The starting design was an 86-residue helical minibinder set against HPr, a bacterial phosphocarrier protein.

Target sequence: MEREIKEDKMLEFQYVIKDETGLHARPAGMLAKLVKDADCAVTITKGDKSIDAGKLIAVMGLGIHKGDEITVSADDEEVLVRLKEFFETYL

Starting binder sequence: QKKKKKKKNAYYYKKYMILLQIVLNQFKEEFPPPEFSIVYRIIINRLHGHHHHVPIEELSPEAREILELLLDEIDELIEAAKFFAQ

Co-folded model of the target and the binder:
């Protein structure tokens, strides 16, 4: 059975940060490397701000803390699965 | 040459330097001295165009990876600053 999917946002997930220190330097660096190694556009959105997840200064500049909800968007489903696992493991 | 062009260039550089300071404070908390002293010296050398030898190989692999990402982004900032100064 084929379902019609009309929106590009089907390649995203939302996540509430659980780490006490938030998206700090260690996980931010791991995230940036994961994104750069994937060679895929990945966006993190917090509120009305969106940034390239491969840019460490931008990611840390968002000020992502415990309890913040972010949206992670990517053009590749396999990349998105790996990103979700990353957040669940480290943040 | 408009003074707005010079003011706009200074604004972008100042904004990124503020963000970099925030990142460095977080970096220092997670990789305190003496490791952070190596990190800081490398970043300051890059910002000032100095090429003094600093033993980057003494950093943990994790700290080195984060530093290399920062240096790439700092190089982009420096290049952007040169573009706006023209």
């Amino acid at each position: 059975m084929e379902r019609e999917i009309k929106e590009d946002k089907m390649l995203e997930f939302q996540y509430v940060i659980k780490d006490e220190t938030g998206l700090h330097a260690r996980p931010a660096g791991m995230l940036a490397k994961l994104v750069k190694d994937a060679d895929c556009a990945v966006t993190i959105t917090k509120g009305d701000k969106s940034i390239d997840a491969g840019k460490l200064i931008a990611v840390m500049g968002l000020g992502i803390h415990k309890g913040d909800e972010i949206t992670v968007s990517a053009d590749d489903e396999e990349v998105l699965v790996r990103l979700k696992e990353f957040f669940e493991t480290y943040l | 040459q408009k003074k707005k062009k010079k003011k706009k260039n200074a604004y972008y550089y100042k904004k990124y330097m503020i963000l970099l300071q925030i990142v460095l404070n977080q970096f220092k908390e997670e990789f305190p001295p003496p490791e952070f002293s190596i990190v800081y010296r490398i970043i300051i050398n890059r910002l000032h165009g100095h090429h003094h030898h600093v033993p980057i190989e003494e950093l943990s692999p994790e700290a080195r990876e984060i530093l290399e990402l920062l240096l790439d982004e700092i190089d982009e900032l420096i290049e952007a600053a040169k573009f706006f100064a023209q």

Nothing was tested at the bench: the structures and all effects on binding were computed.

The binder lay on HPr with its first and third helices. On helix 1, L19, V23 and Q26 covered a patch formed by target I57, M60 and G61. Binder E30 hydrogen-bonded to target H24 and the backbone of A25 and R26, and made a salt bridge with R26. That arginine also met binder F31, from a loop, and E62, from helix 3. Further along helix 3, I66, L69 and L70 rested against target A25, G29, K36, L56 and I57. Binder E73 hydrogen-bonded to the backbone of target L56 and I57, while E65 and E76 paired with target K33 and K55, respectively.

The first variant, E62K with E76M, was predicted to destabilize the complex severely. The two glutamates had formed salt bridges with target R26 and K55, and the mutant could not be placed reliably. Setting a lysine beside an arginine while removing the other acid probably spoiled the charge match, though neither mutation was isolated.

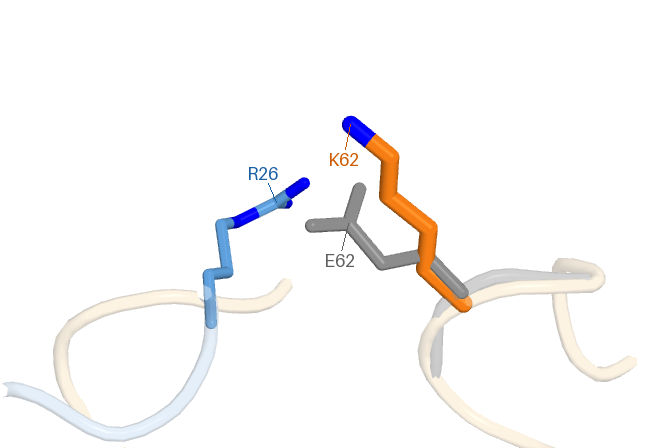
Binder E62K beside target R26, with the old side chain in gray, the new one in orange and target residues in blue. Each close-up shows one of several predicted models, with close polar atoms joined by dashes; only those that persist from model to model count as bonds in the text.

L69R with E73R came out far behind the starting design in the prediction. Binder L69 had touched target G29 and K36, and E73 had lain against target K55, L56 and I57. No dependable binding mode emerged, plausibly because both arginines brought positive charge toward target lysines.

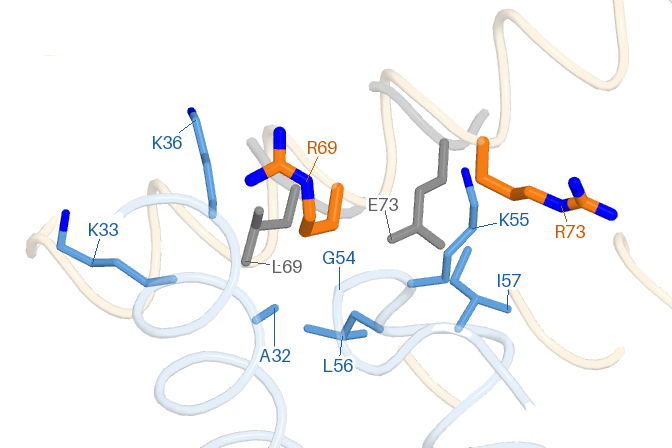
L69R and E73R with target A32, K33, K36 and G54 through I57.

F31N was expected to reduce affinity. The phenylalanine had leaned on target R26, whereas the asparagine made no lasting contact with HPr. An aromatic ring offers an arginine a broad surface, which a small amide probably could not replace.

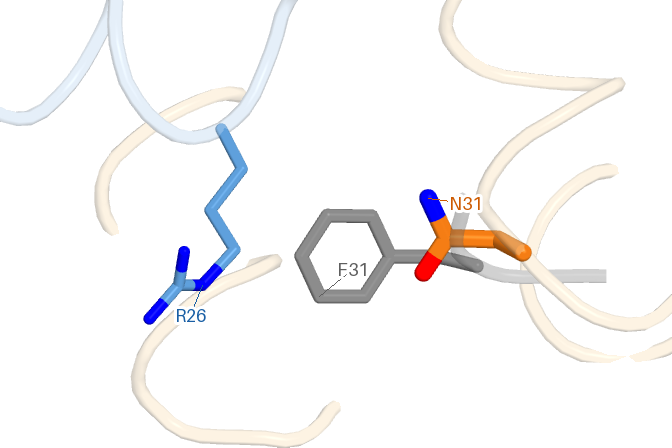
F31N next to target R26.

E30D with E73Q was predicted to destabilize the complex greatly, and the binder's position became uncertain. Both glutamates had bonded to target backbone at the start of a helix, where exposed NH groups welcome a negative charge. Aspartate shortens the reach and glutamine removes the charge, so either mutation could have been costly despite looking conservative.

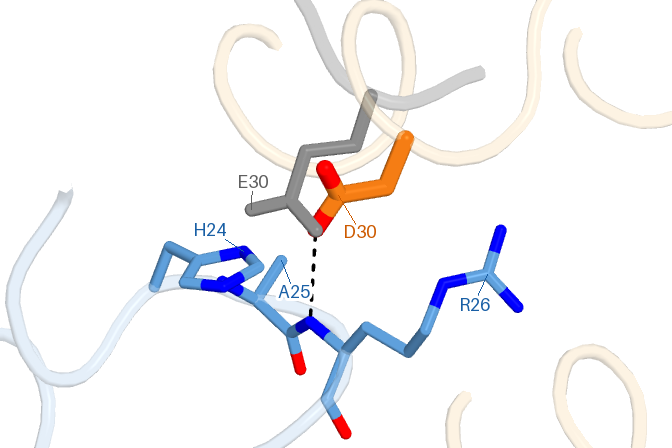
E30D with target H24, A25 and R26.

I66K with E73K fell far behind in the prediction. Binder I66 had packed against target A25, and E73 had held the backbone of target L56 and I57. With no trustworthy structure for the pair, burial of a charge at 66 and reversal of one at 73 both remained possible causes.

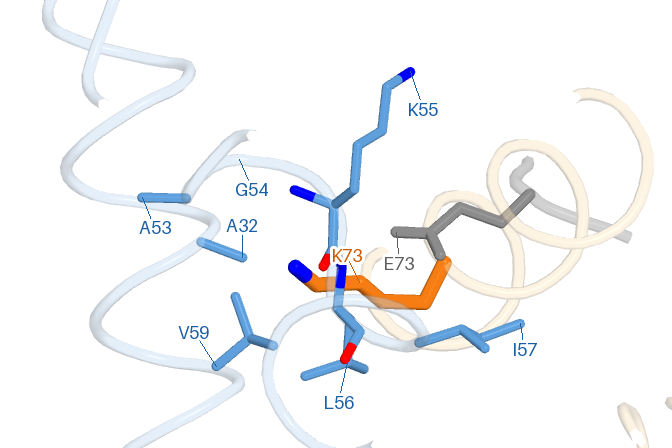
E73K laid onto the earlier design's pose, near target A32, A53 through I57, and V59.

L70N alone was expected to reduce affinity sharply. The leucine had nestled against target L56 and I57, and with asparagine there the binder found no well-defined placement. This suggested that the patch needed a nonpolar partner, since an amide is costly to bury without hydrogen bonds.

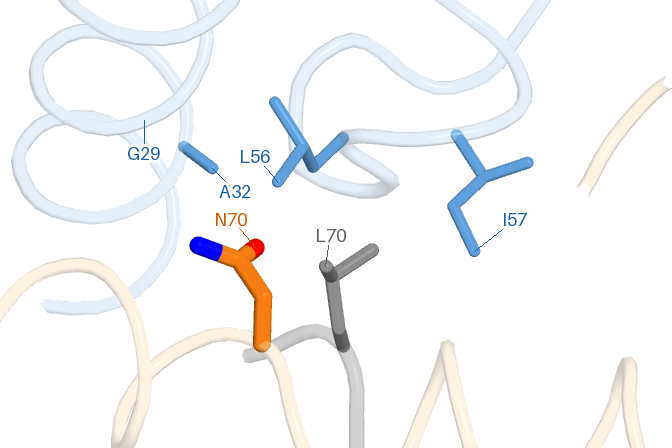
L70N among target G29, A32, L56 and I57.

Q26S was predicted to stabilize the complex. On helix 1, the glutamine had rested on target M60; the serine instead hydrogen-bonded to the backbone of target A25, and binder L69 gained contact with target A32. The smaller side chain may have allowed a closer fit while supplying a well-placed hydroxyl. This variant replaced the start as the best design so far, and S26 was carried forward.

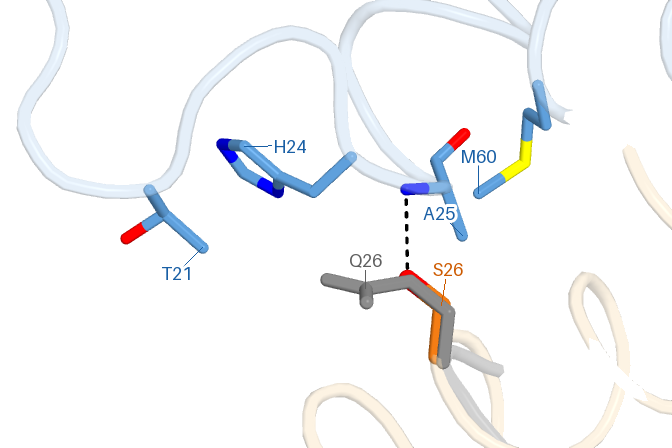
Q26S with target T21, H24, A25 and M60.

I66M with L69Q came out far behind the Q26S design in the prediction. Binder I66 had only grazed HPr in that design, and methionine packed against target A25. However, L69 had sat firmly on target G29, A32 and K36, while glutamine merely brushed A32, K36 and L56. The lost leucine packing was a plausible cause, although the methionine could have contributed.

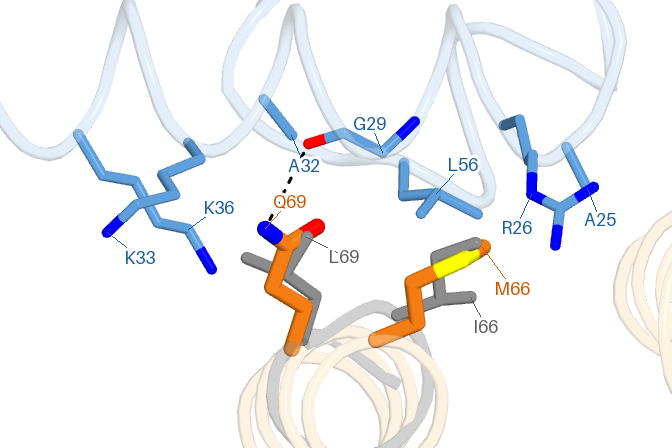
I66M and L69Q facing target A25, R26, G29, A32, K33, K36 and L56.

S26Y with E30T was expected to reduce affinity greatly. Tyrosine packed against target H24, A25 and M60 but gave up the serine's hydrogen bond. Threonine hardly reached target R26 and kept none of the glutamate's polar bonds. Binder Y16, F31 and L69 also lost contact with target I57, R26 and A32, respectively. The added bulk apparently did not make up for these losses.

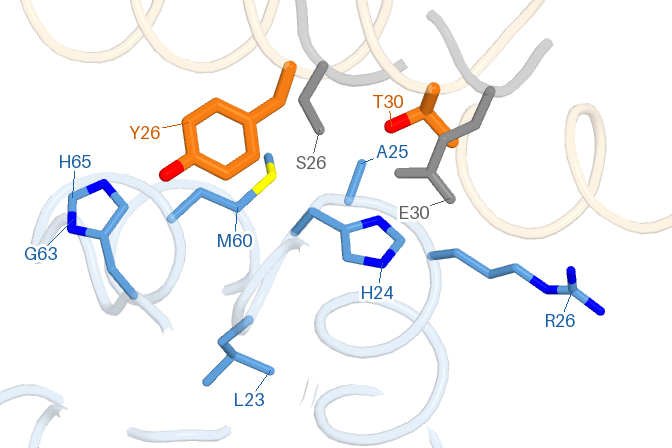
S26Y and E30T with target L23 through R26, M60, G63 and H65.

L20D with E62V finished about level in the prediction and was not kept. Binder position 20 lost a faint contact with target I57, and valine at 62 only skimmed target R26, without a salt bridge. Elsewhere, binder I18 gained target I57 and G61, and binder I22 gained target M60, while binder Y16 and L69 lost target I57 and A32, respectively. The salt bridge may have been dispensable, or the repacking may have offset its loss.

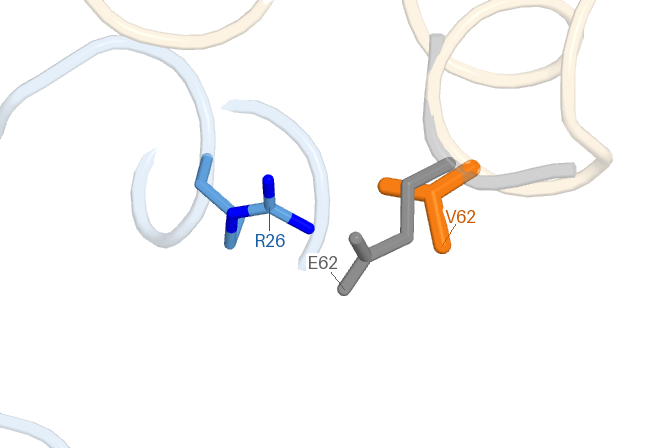
E62V beside target R26.

F31V was predicted to destabilize the complex strongly. Like asparagine earlier, valine at this loop position failed to stay in contact with target R26. Nonpolar character alone therefore seemed insufficient, and the reach or flat face of the ring probably mattered.

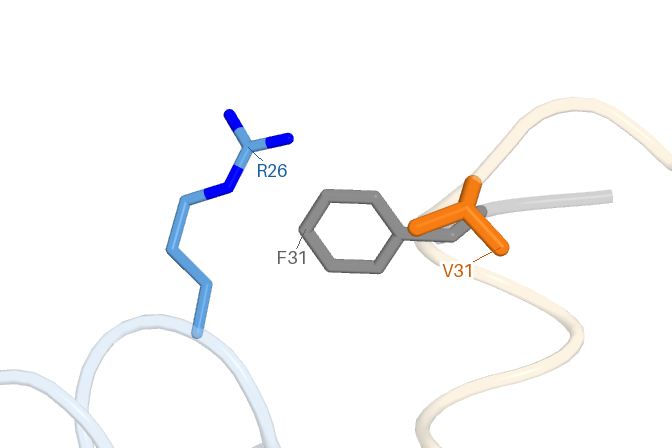
F31V next to target R26.

E30I with F31E came out far behind in the prediction, with no reliable docked arrangement. Isoleucine could not reproduce the hydrogen bonds to target H24, A25 and R26, and the ring against R26 was gone too. Having an acid one position along evidently did not compensate.

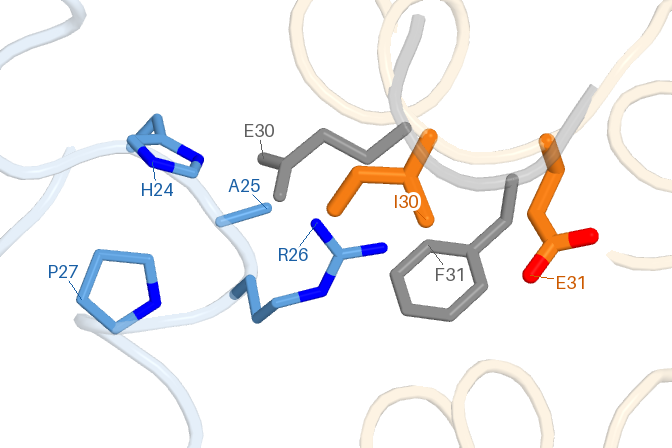
E30I and F31E with target H24, A25, R26 and P27.

E73A was expected to reduce affinity. Alanine still touched target I57 but lost the packing on K55 and L56 and the backbone hydrogen bonds. Binder L20 and V23 gained contact with target I57 and L56, respectively, and binder E30 exchanged its packing and salt bridge with target R26 for a hydrogen bond from its own backbone. As a single mutation, this supported a role for E73 in capping the target helix.

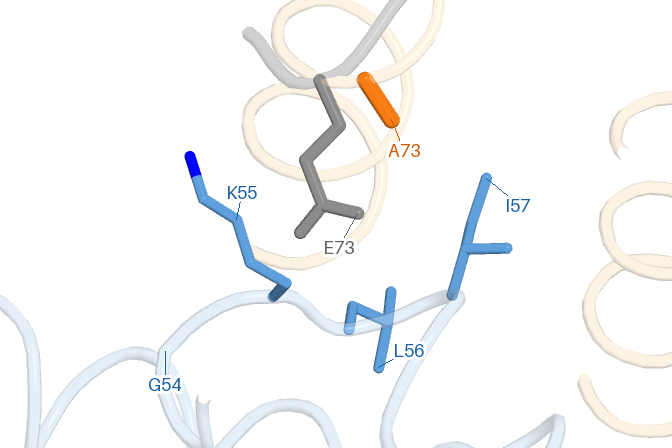
E73A with target G54, K55, L56 and I57.

F27Y with I66N was predicted to destabilize the complex. Either ring at binder position 27 barely met target A25. Isoleucine had lightly touched target A25, R26, G29 and L56, and asparagine retained only the touch on G29. Binder E73 gained a bond to the backbone of target A58, binder Y16 lost target I57, and binder E30 again traded its salt bridge for a backbone bond. These mixed changes gave no clear explanation.

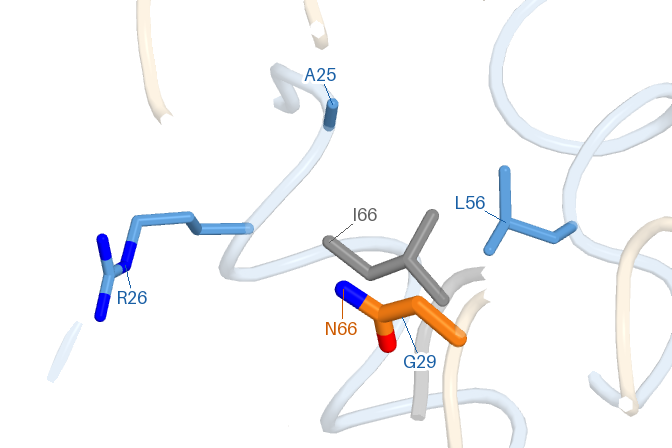
I66N among target A25, R26, G29 and L56.

I22Y was expected to leave affinity about unchanged. On helix 1, tyrosine packed against target M60, which isoleucine had only grazed, while binder E30 lost its packing on target A25. The extra contact brought no net benefit, and I22 stayed.

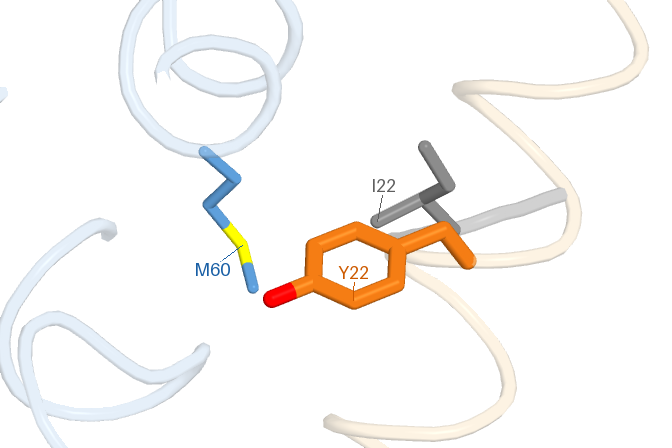
I22Y beside target M60.

E62D came out roughly even with the Q26S design in the prediction and was not adopted. Aspartate preserved both the packing and the salt bridge with target R26, although binder E30 no longer packed on target A25. The flexible arginine could presumably accommodate either acid.

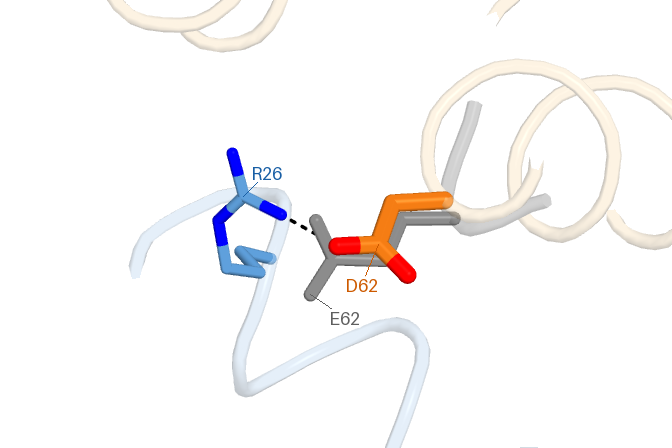
E62D next to target R26.

E65D with E76D was expected to enhance affinity and became the best design so far. The shorter acids on helix 3 kept the same partners, D65 packing against target K33 and D76 forming a salt bridge with target K55. Binder L20 gained packing on target I57, and binder E30 swapped its packing and salt bridge with target R26 for a backbone hydrogen bond. A small shift in seating may have helped, but the contacts did not settle why, or which mutation was responsible.

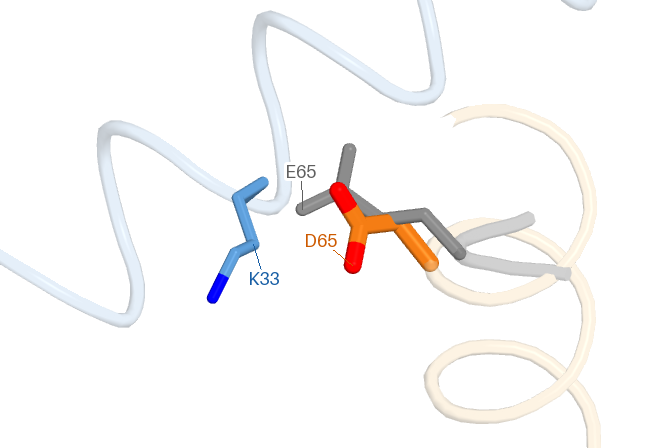
E65D beside target K33.

The best design overall carried Q26S, E65D and E76D. It came out far ahead of the start in the prediction, with a confidently modelled interface.

Final binder sequence: QKKKKKKKNAYYYKKYMILLQIVLNSFKEEFPPPEFSIVYRIIINRLHGHHHHVPIEELSPEARDILELLLDEIDDLIEAAKFFAQ

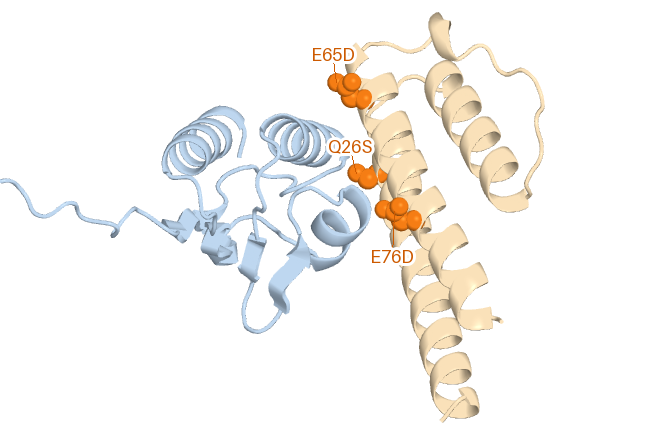
The whole final complex, with the target in pale blue, the binder in pale orange and the side chains changed from the start as orange spheres.

Taken together, the predictions favored a binder with glutamates at 30 and 73, each reaching the backbone at the start of a target helix, at A25 and R26 on one side and L56 and I57 on the other. Between them they favored nonpolar side chains, most clearly L70 against target L56 and I57, with support for I66 and L69 coming only from paired mutations. Binder Y16, L19, L20 and V23 completed the cover over target I57, M60 and G61. An aromatic ring at binder position 31 suited target R26, and a small hydroxyl at position 26 suited the backbone of target A25.

Around the edge, acids faced the target's basic residues, with aspartates at 65 and 76 preferred as a pair and position 62 more tolerant. The changes to avoid, by these predictions, were adding positive charge along the contact face of helix 3, putting polar groups in the nonpolar center, removing the ring at 31, and shortening or neutralizing the glutamates at 30 and 73.